# Shaping a minibinder against ribonuclease P protein subunit p14

The target was ribonuclease P protein subunit p14.

Target sequence: MPALATTYERIVYKNPSEYHYMKVCLEFQDHGVGLNAAQFKQLLISALKDLFGEVGAALPVDVLTYEEKTLSAILRICSSGLVKLWSSLTLLGSYKGKKCAFRVIQVSPFLLALSGNSRELILD

Starting binder sequence: MSEDVEELLEEIRFILEKLRKRLKNEKDGNDWFKENIKQLLQLLKLFLKEEDPEVYIIFEMRFGKVMEEIEHN

Folding the sequences together gives this model.
Amino acid sequence: MPALATTYERIVYKNPSEYHYMKVCLEFQDHGVGLNAAQFKQLLISALKDLFGEVGAALPVDVLTYEEKTLSAILRICSSGLVKLWSSLTLLGSYKGKKCAFRVIQVSPFLLALSGNSRELILD
Amino acid sequence: MSEDVEELLEEIRFILEKLRKRLKNEKDGNDWFKENIKQLLQLLKLFLKEEDPEVYIIFEMRFGKVMEEIEHN
């Protein structure tokens, strides 16, 4: 009914049963820096831990796709953790002594809106 | 205003304080880092406008000056 939908819709992103998807890429100031998928995942966890400690390290973050050539990925996180992930990636400034930065390209509650390599995600 | 909104605003305050401290403590004056922060703030504004316009108004009222300081450095 209308009253339920009004309040519920305004705070939907706070519902832990829903996810948000982030399309990101990692850029290094110097050329020639590569990360495999495991290193990329550990970097995400480390960034979360640096800003939010154990709470950040415990947040489940899924790397749905990762392209090593472009250092780009589609991430999935529960909606309650979106701001923590977003801010942790933004505050990251280096990896193993090399200057770098994440660029957040797009954020959406719908995976298909990101127009990534979604054909490989159809199996899910 | 609900408790969930105050919790979100407090988390945003925490993040903005961390951003401001990092900008003041950057010894190298890294323009790349500053540009990335500006893009974060722009995306955060758009996200709040779309998902929670009431929070966006409070966010601008409470943090507008801090955001201008960050965006213009």

Every structure and outcome described here was computed, and none rests on a binding measurement.

## Along the binder's first two helices

Round 1 combined L8I, on helix 1, with E51V, on helix 2. Binder L8 had no stable partner, and E51 only grazed target Y13. The pair was predicted to be neutral, leaving the starting design as the incumbent. I8 found no partner either and V51 merely brushed target R10 and K14, so both sites seemed peripheral in this pose.

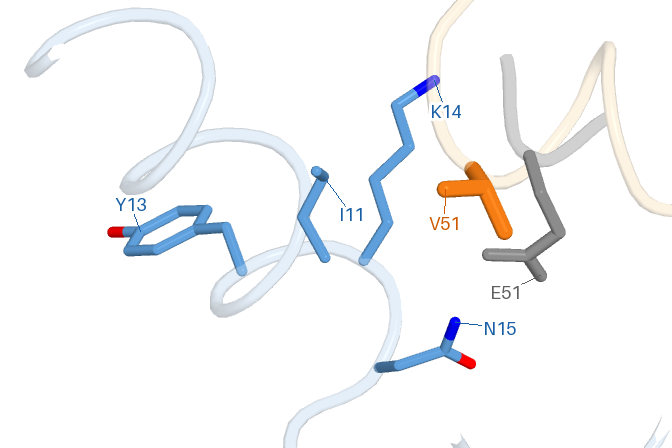
E51V, with the old side chain in gray, the new one in orange, and target I11, Y13, K14 and N15 in blue. In every panel, a dashed line is a polar contact in that particular model; the description keeps to bonds found in a majority of the models.

In round 2, E11D shortened a helix 1 glutamate that lay against target K84 and formed a salt bridge with it. The modelled interface improved, and the mutation was kept. D11 preserved the bridge while the binder shifted its pose. Holding the same charge on a shorter side chain may have let the helix settle more comfortably.

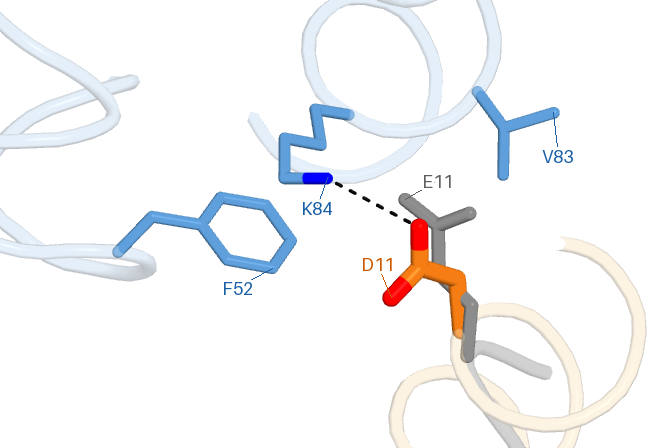
E11D beside target F52, V83 and K84.

Round 3 tried L43P in helix 2, where the leucine touched target W86 and V104. This was expected to hurt and was dropped. P43 reached only W86, and binder R22 stopped leaning on target L91. Proline lacks the amide hydrogen that a helix uses, so it probably strained the backbone as well as covering less surface.

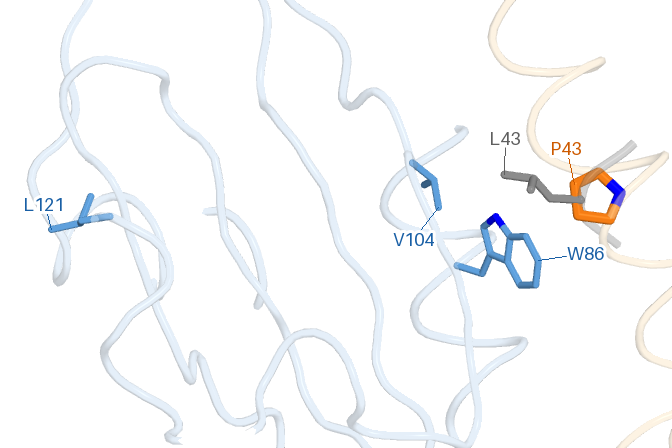
L43P with target W86, V104 and L121.

## Helix 2 and the target's strands

Round 4 paired W32F with L40N. Binder W32 had rested on target E27, C100 and A101, and L40 on the target's helical W86, S87 and T90. Predicted affinity was higher, and both mutations entered the incumbent.

In a shifted pose, F32 met target F28, Q29, C100 and A101, while its neighbour F33 gained target G93, K99 and A101. N40 hydrogen-bonded to target T90 and the backbone of F102 and V104, and made a backbone hydrogen bond to W86. An asparagine amide both donates and accepts, which suits the exposed backbone of a strand. That network was a plausible source of the gain, although neither mutation was tested alone.

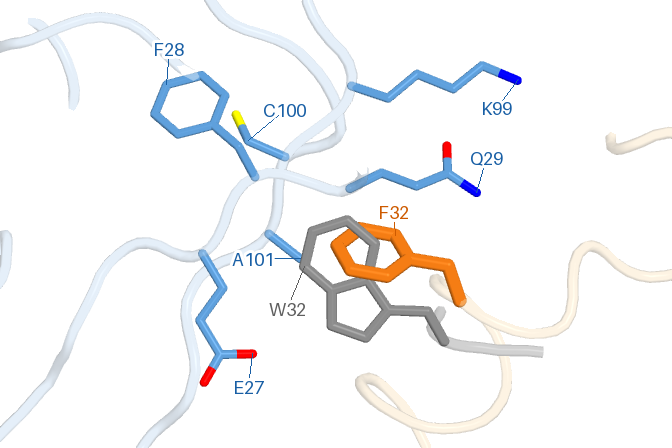
W32F among target E27, F28, Q29, C100 and A101.

Round 5, F32Y, added a hydroxyl to the ring lying on target F28, Q29, C100 and A101. Predicted affinity hardly moved, and F32 stayed. Y32 exchanged that packing for a hydrogen bond to target E27, while binder F33 picked up target C100, apparently an even trade.

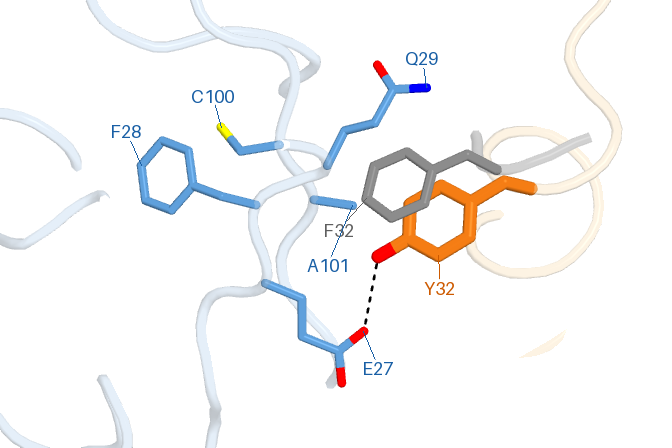
F32Y near target E27, F28, Q29, C100 and A101.

## Around the target's helices

Round 6 brought I12R and L44M. Binder I12 skimmed target V83, and L44 sat against target W86. The pair was computed to be strongly unfavorable and was discarded. R12 had no lasting contact and M44 still touched W86, so the contacts explained little. A charge at position 12 may have disturbed the packing between the binder's own helices.

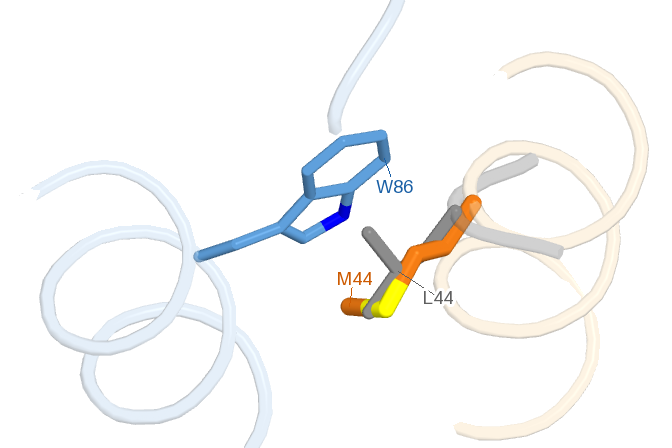
L44M next to target W86.

In round 7, D11G and L19K replaced the binder's salt-bridge partner for target K84 and a leucine resting on target L91. The modelled interface deteriorated, and the incumbent stood. K19 hydrogen-bonded to the L91 backbone, but G11 held nothing, binder F14 left target L51 and F52, and binder I15 also left F52. The missing charge and glycine's weak helix preference could both have contributed.

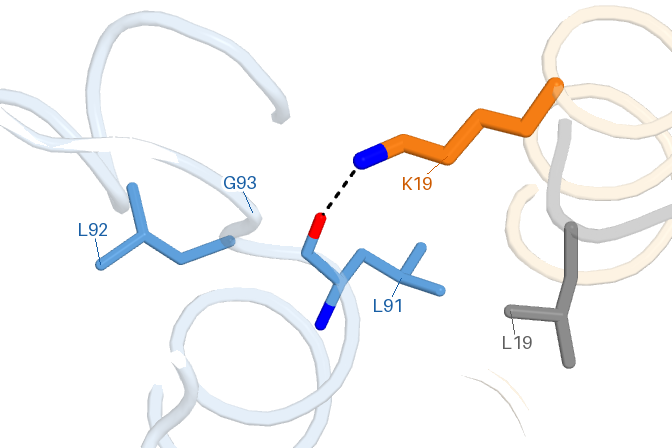
L19K by target L91, L92 and G93, with the old binder superimposed on the new pose.

Round 8 changed only the aspartate paired with target K84, through D11A. It was predicted to be deleterious, so D11 remained. A11 had no stable contact, binder I15 lost target F52, and binder R22 lost its packing on target L91. Since alanine suits helices well, the result pointed to the lost salt bridge.

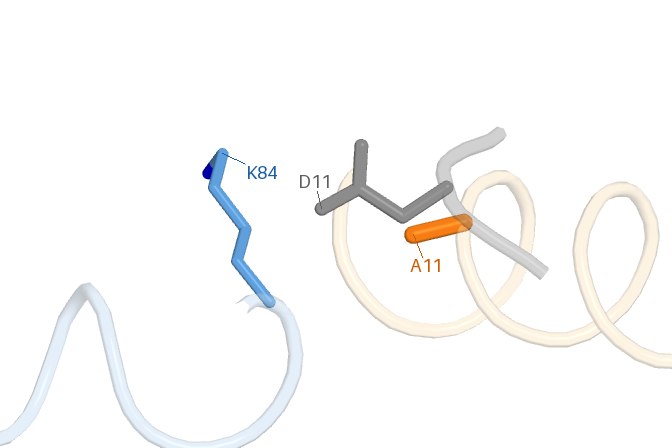
D11A opposite target K84.

## The two ends of helix 2

Round 9 combined K18H, at a helix 1 lysine touching target L51, with F47L, at a helix 2 ring spanning target H20, L82, W86 and V107. The computed effect was neutral, and neither was adopted. H18 touched both L51 and L91 of the target, whereas L47 retained only V107. New contacts, including a hydrogen bond from binder E51 to target H20, may have offset the lost packing.

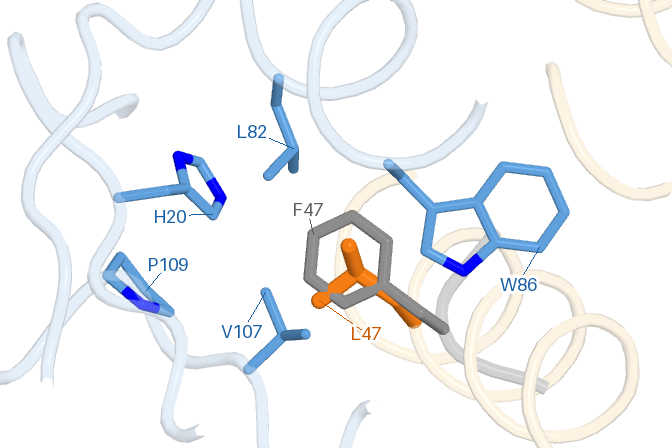
F47L among target H20, L82, W86 and V107.

Round 10 tested F32M, putting a flexible chain where the ring met target F28, Q29, C100 and A101. Predicted affinity was about the same, and the incumbent held. M32 kept Q29 and C100, while binder F33 traded target K99 and A101 for L91. The site seemed to accept several sizeable, largely nonpolar side chains.

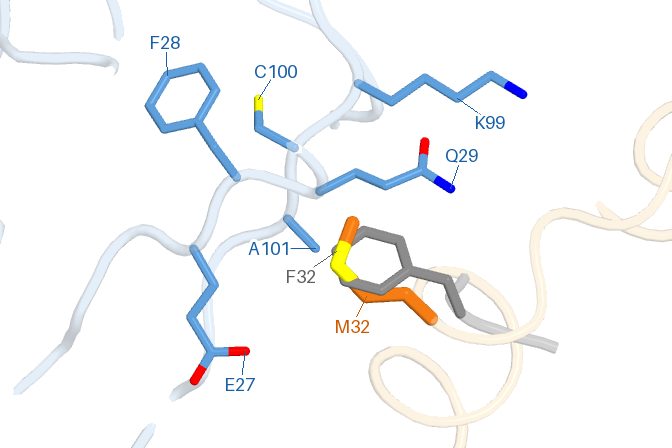
F32M with target F28, Q29, K99, C100 and A101.

## Facing target K84, W86 and T90

Round 11 introduced I12G and L44K, where the isoleucine lightly touched target V83 and the leucine lay on target W86. The pair was expected to hurt severely and was rejected. The binder could not be placed reliably, so no new contacts could be read. As in round 6, a hydrophobic residue had become charged, perhaps damaging the fold, but the two positions were never changed separately.

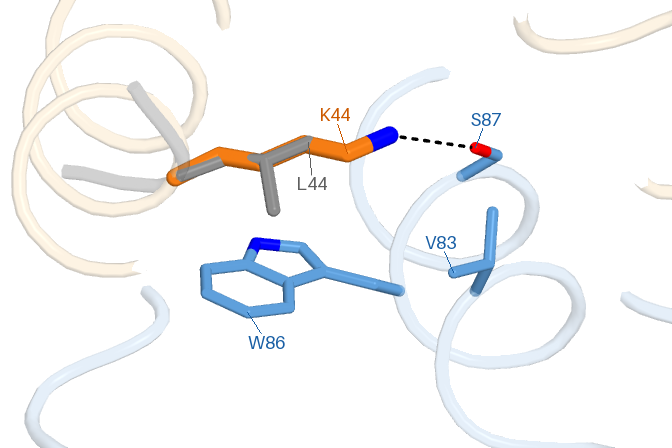
L44K with target V83, W86 and S87.

In round 12, D11N neutralized the partner of target K84, and I37L reshaped a helix 2 residue touching target T90. Predicted affinity was lower, and neither was retained. L37 still met T90, but N11 only brushed target V83 and K84. Asparagine is close to aspartate in size, which again suggested that charge mattered, though I37L could have shared the blame.

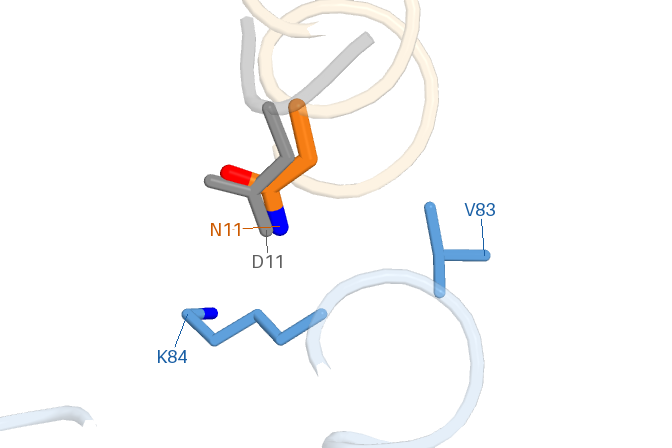
D11N beside target V83 and K84.

Round 13 joined L8W to N40M. Binder L8 by now rested on target V83, and N40 made hydrogen bonds to target W86, T90, F102 and V104. The modelled interface deteriorated sharply, and the incumbent stayed. W8 only grazed target S79, S80 and V83, while M40 lay on target W86, S87 and T90, as leucine once had. The pose shifted, and binder F32 and F33 lost contacts. Methionine's inability to replace the amide's hydrogen bonds was a likely cause, possibly compounded by the bulky tryptophan.

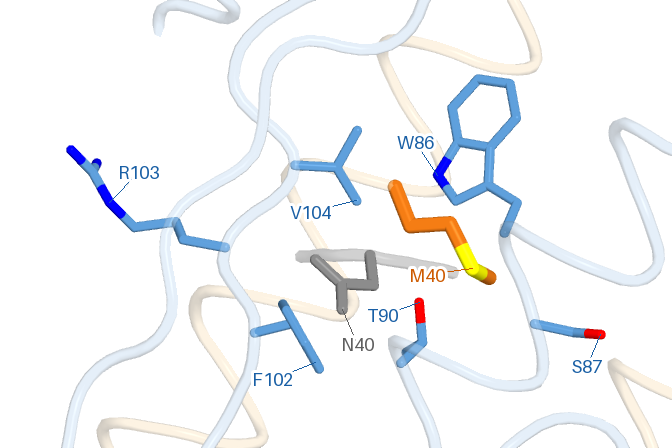
N40M among target W86, S87, T90, F102 and V104.

## Helix 1 and target L51 and F52

Round 14 applied D11L and I15E, changing the aspartate bridged to target K84 and an isoleucine on target F52 and S87. This was computed to be unfavorable and was set aside. L11 moved onto F52 and E15 onto target L51 and L91, while binder F14 lost L51 and F52, and binder K18 lost L51. Besides removing the bridge, the pair put a carboxylate among leucines, probably a poor match.

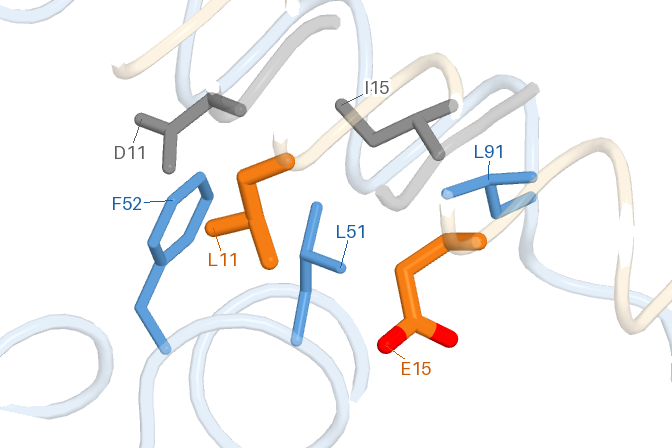
I15E and D11L near target L51, F52 and L91, with the old binder superimposed on the new pose.

Round 15 made F14Y and F59L. Binder F14 lay across target L51 and F52, whereas F59, on helix 3, had no persistent target contact. The pair was predicted to be beneficial and was carried forward. Y14 kept the ring's packing and added a hydrogen bond to the L51 backbone. Nearby, binder I15 traded target F52 for L91, and binder L19 gained target T90. The added bond offered the simplest explanation, but L59, though also out of contact, might have acted through the fold.

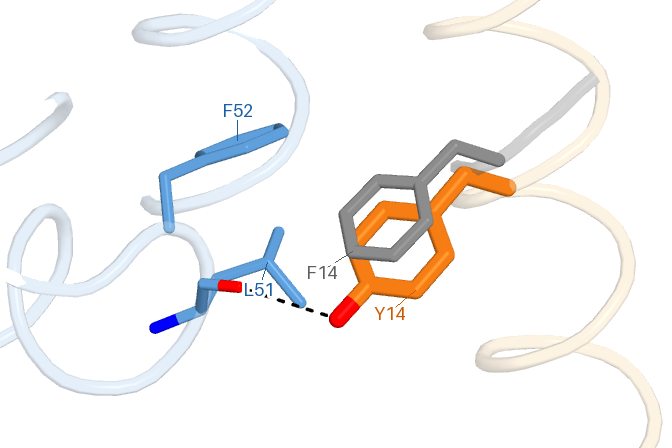
F14Y against target L51 and F52.

## Along the target strand from A101 to Q106

Round 16 coupled D11L with L43F. Binder D11 was paired with target K84, and L43 lay along target V104, I105 and Q106. Predicted affinity was much lower, and both were dropped. L11 touched target F52, V83 and K84 without a salt bridge, and binder E7 lost its own bridge to K84. F43 exchanged Q106 for target W86. Leaving K84 without either acid probably cost something, and the larger ring may have added to it.

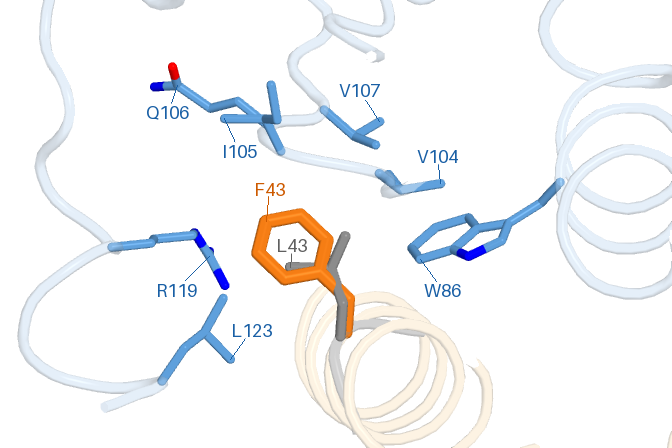
L43F with target W86, V104, I105 and Q106.

Round 17 tried N36P, at a helix 2 asparagine that touched target A101 and hydrogen-bonded to the F102 backbone. It was predicted to be neutral, and N36 stayed. P36 lost the bond but lay against target A101 and R103, and binder Q39 also reached R103. The added packing may have compensated, and proline seemed easier to accommodate here than further along the helix at position 43.

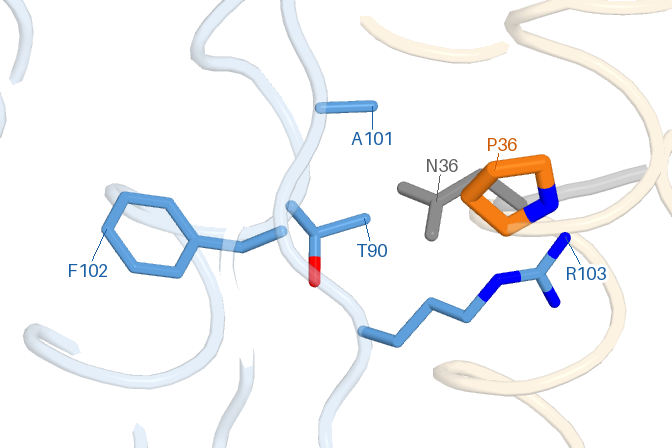
N36P beside target A101, F102 and R103.

Round 18 repeated N36P, at the same contact with target A101 and F102, and added D4E at a helix 1 position without a target partner. The modelled interface again fared about the same, and the incumbent was unchanged. P36 met target A101 and R103 as before, and E4 stayed out of contact, suggesting that its extra length mattered little.

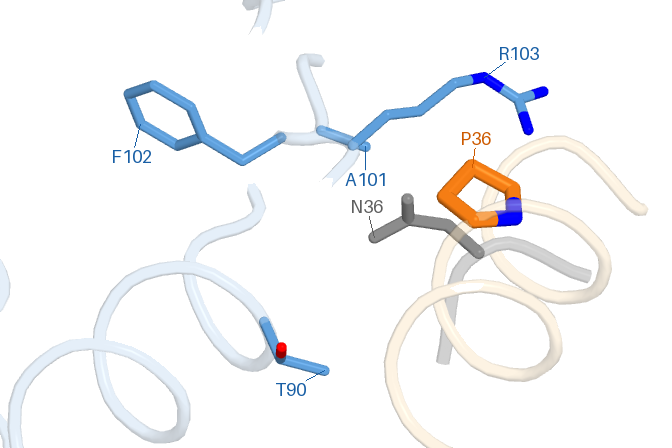
N36P with target T90, A101, F102 and R103.

## The interface as a whole

The best design was the incumbent from round 15, carrying E11D, F14Y, W32F, L40N and F59L. It was computed to be far more favorable than the start, and its interface was predicted with confidence.

Final binder sequence: MSEDVEELLEDIRYILEKLRKRLKNEKDGNDFFKENIKQNLQLLKLFLKEEDPEVYIILEMRFGKVMEEIEHN

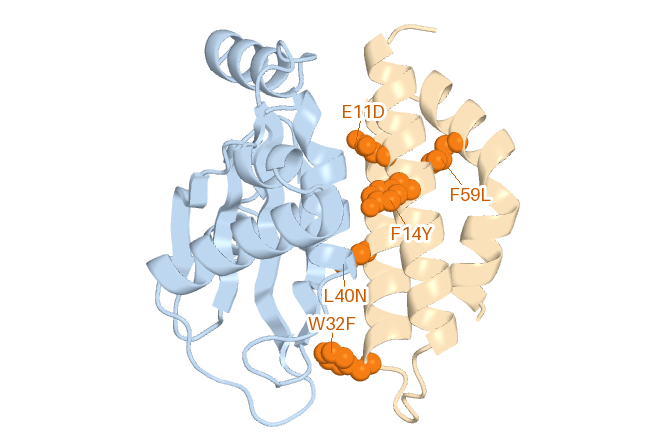
The final complex, with the target in pale blue, the binder in pale orange and the mutated side chains as orange spheres.

On binder helix 1, the predictions favored an acid at position 11 facing target K84, with aspartate preferred to glutamate and binder E7 supplying another bridge. Every variant without that charge at position 11 fared worse. The favored design also placed tyrosine at 14, covering target L51 and F52 while bonding to the backbone, and nonpolar side chains at 15 and 19 against target L91.

On helix 2, the predictions favored a polar centre amid hydrophobic packing. Binder N40 linked target T90 to the backbone of F102 and V104, while leucines at 43 and 44 covered the target's strand and W86. Position 32 accepted phenylalanine, tyrosine or methionine, position 36 tolerated proline, and 47 tolerated leucine alongside K18H.

The predictions argued against proline at 43. On the weaker evidence of paired mutations, they also argued against methionine at 40, an acid at 15, and replacing binder I12 and L44 together in ways that introduced a charge.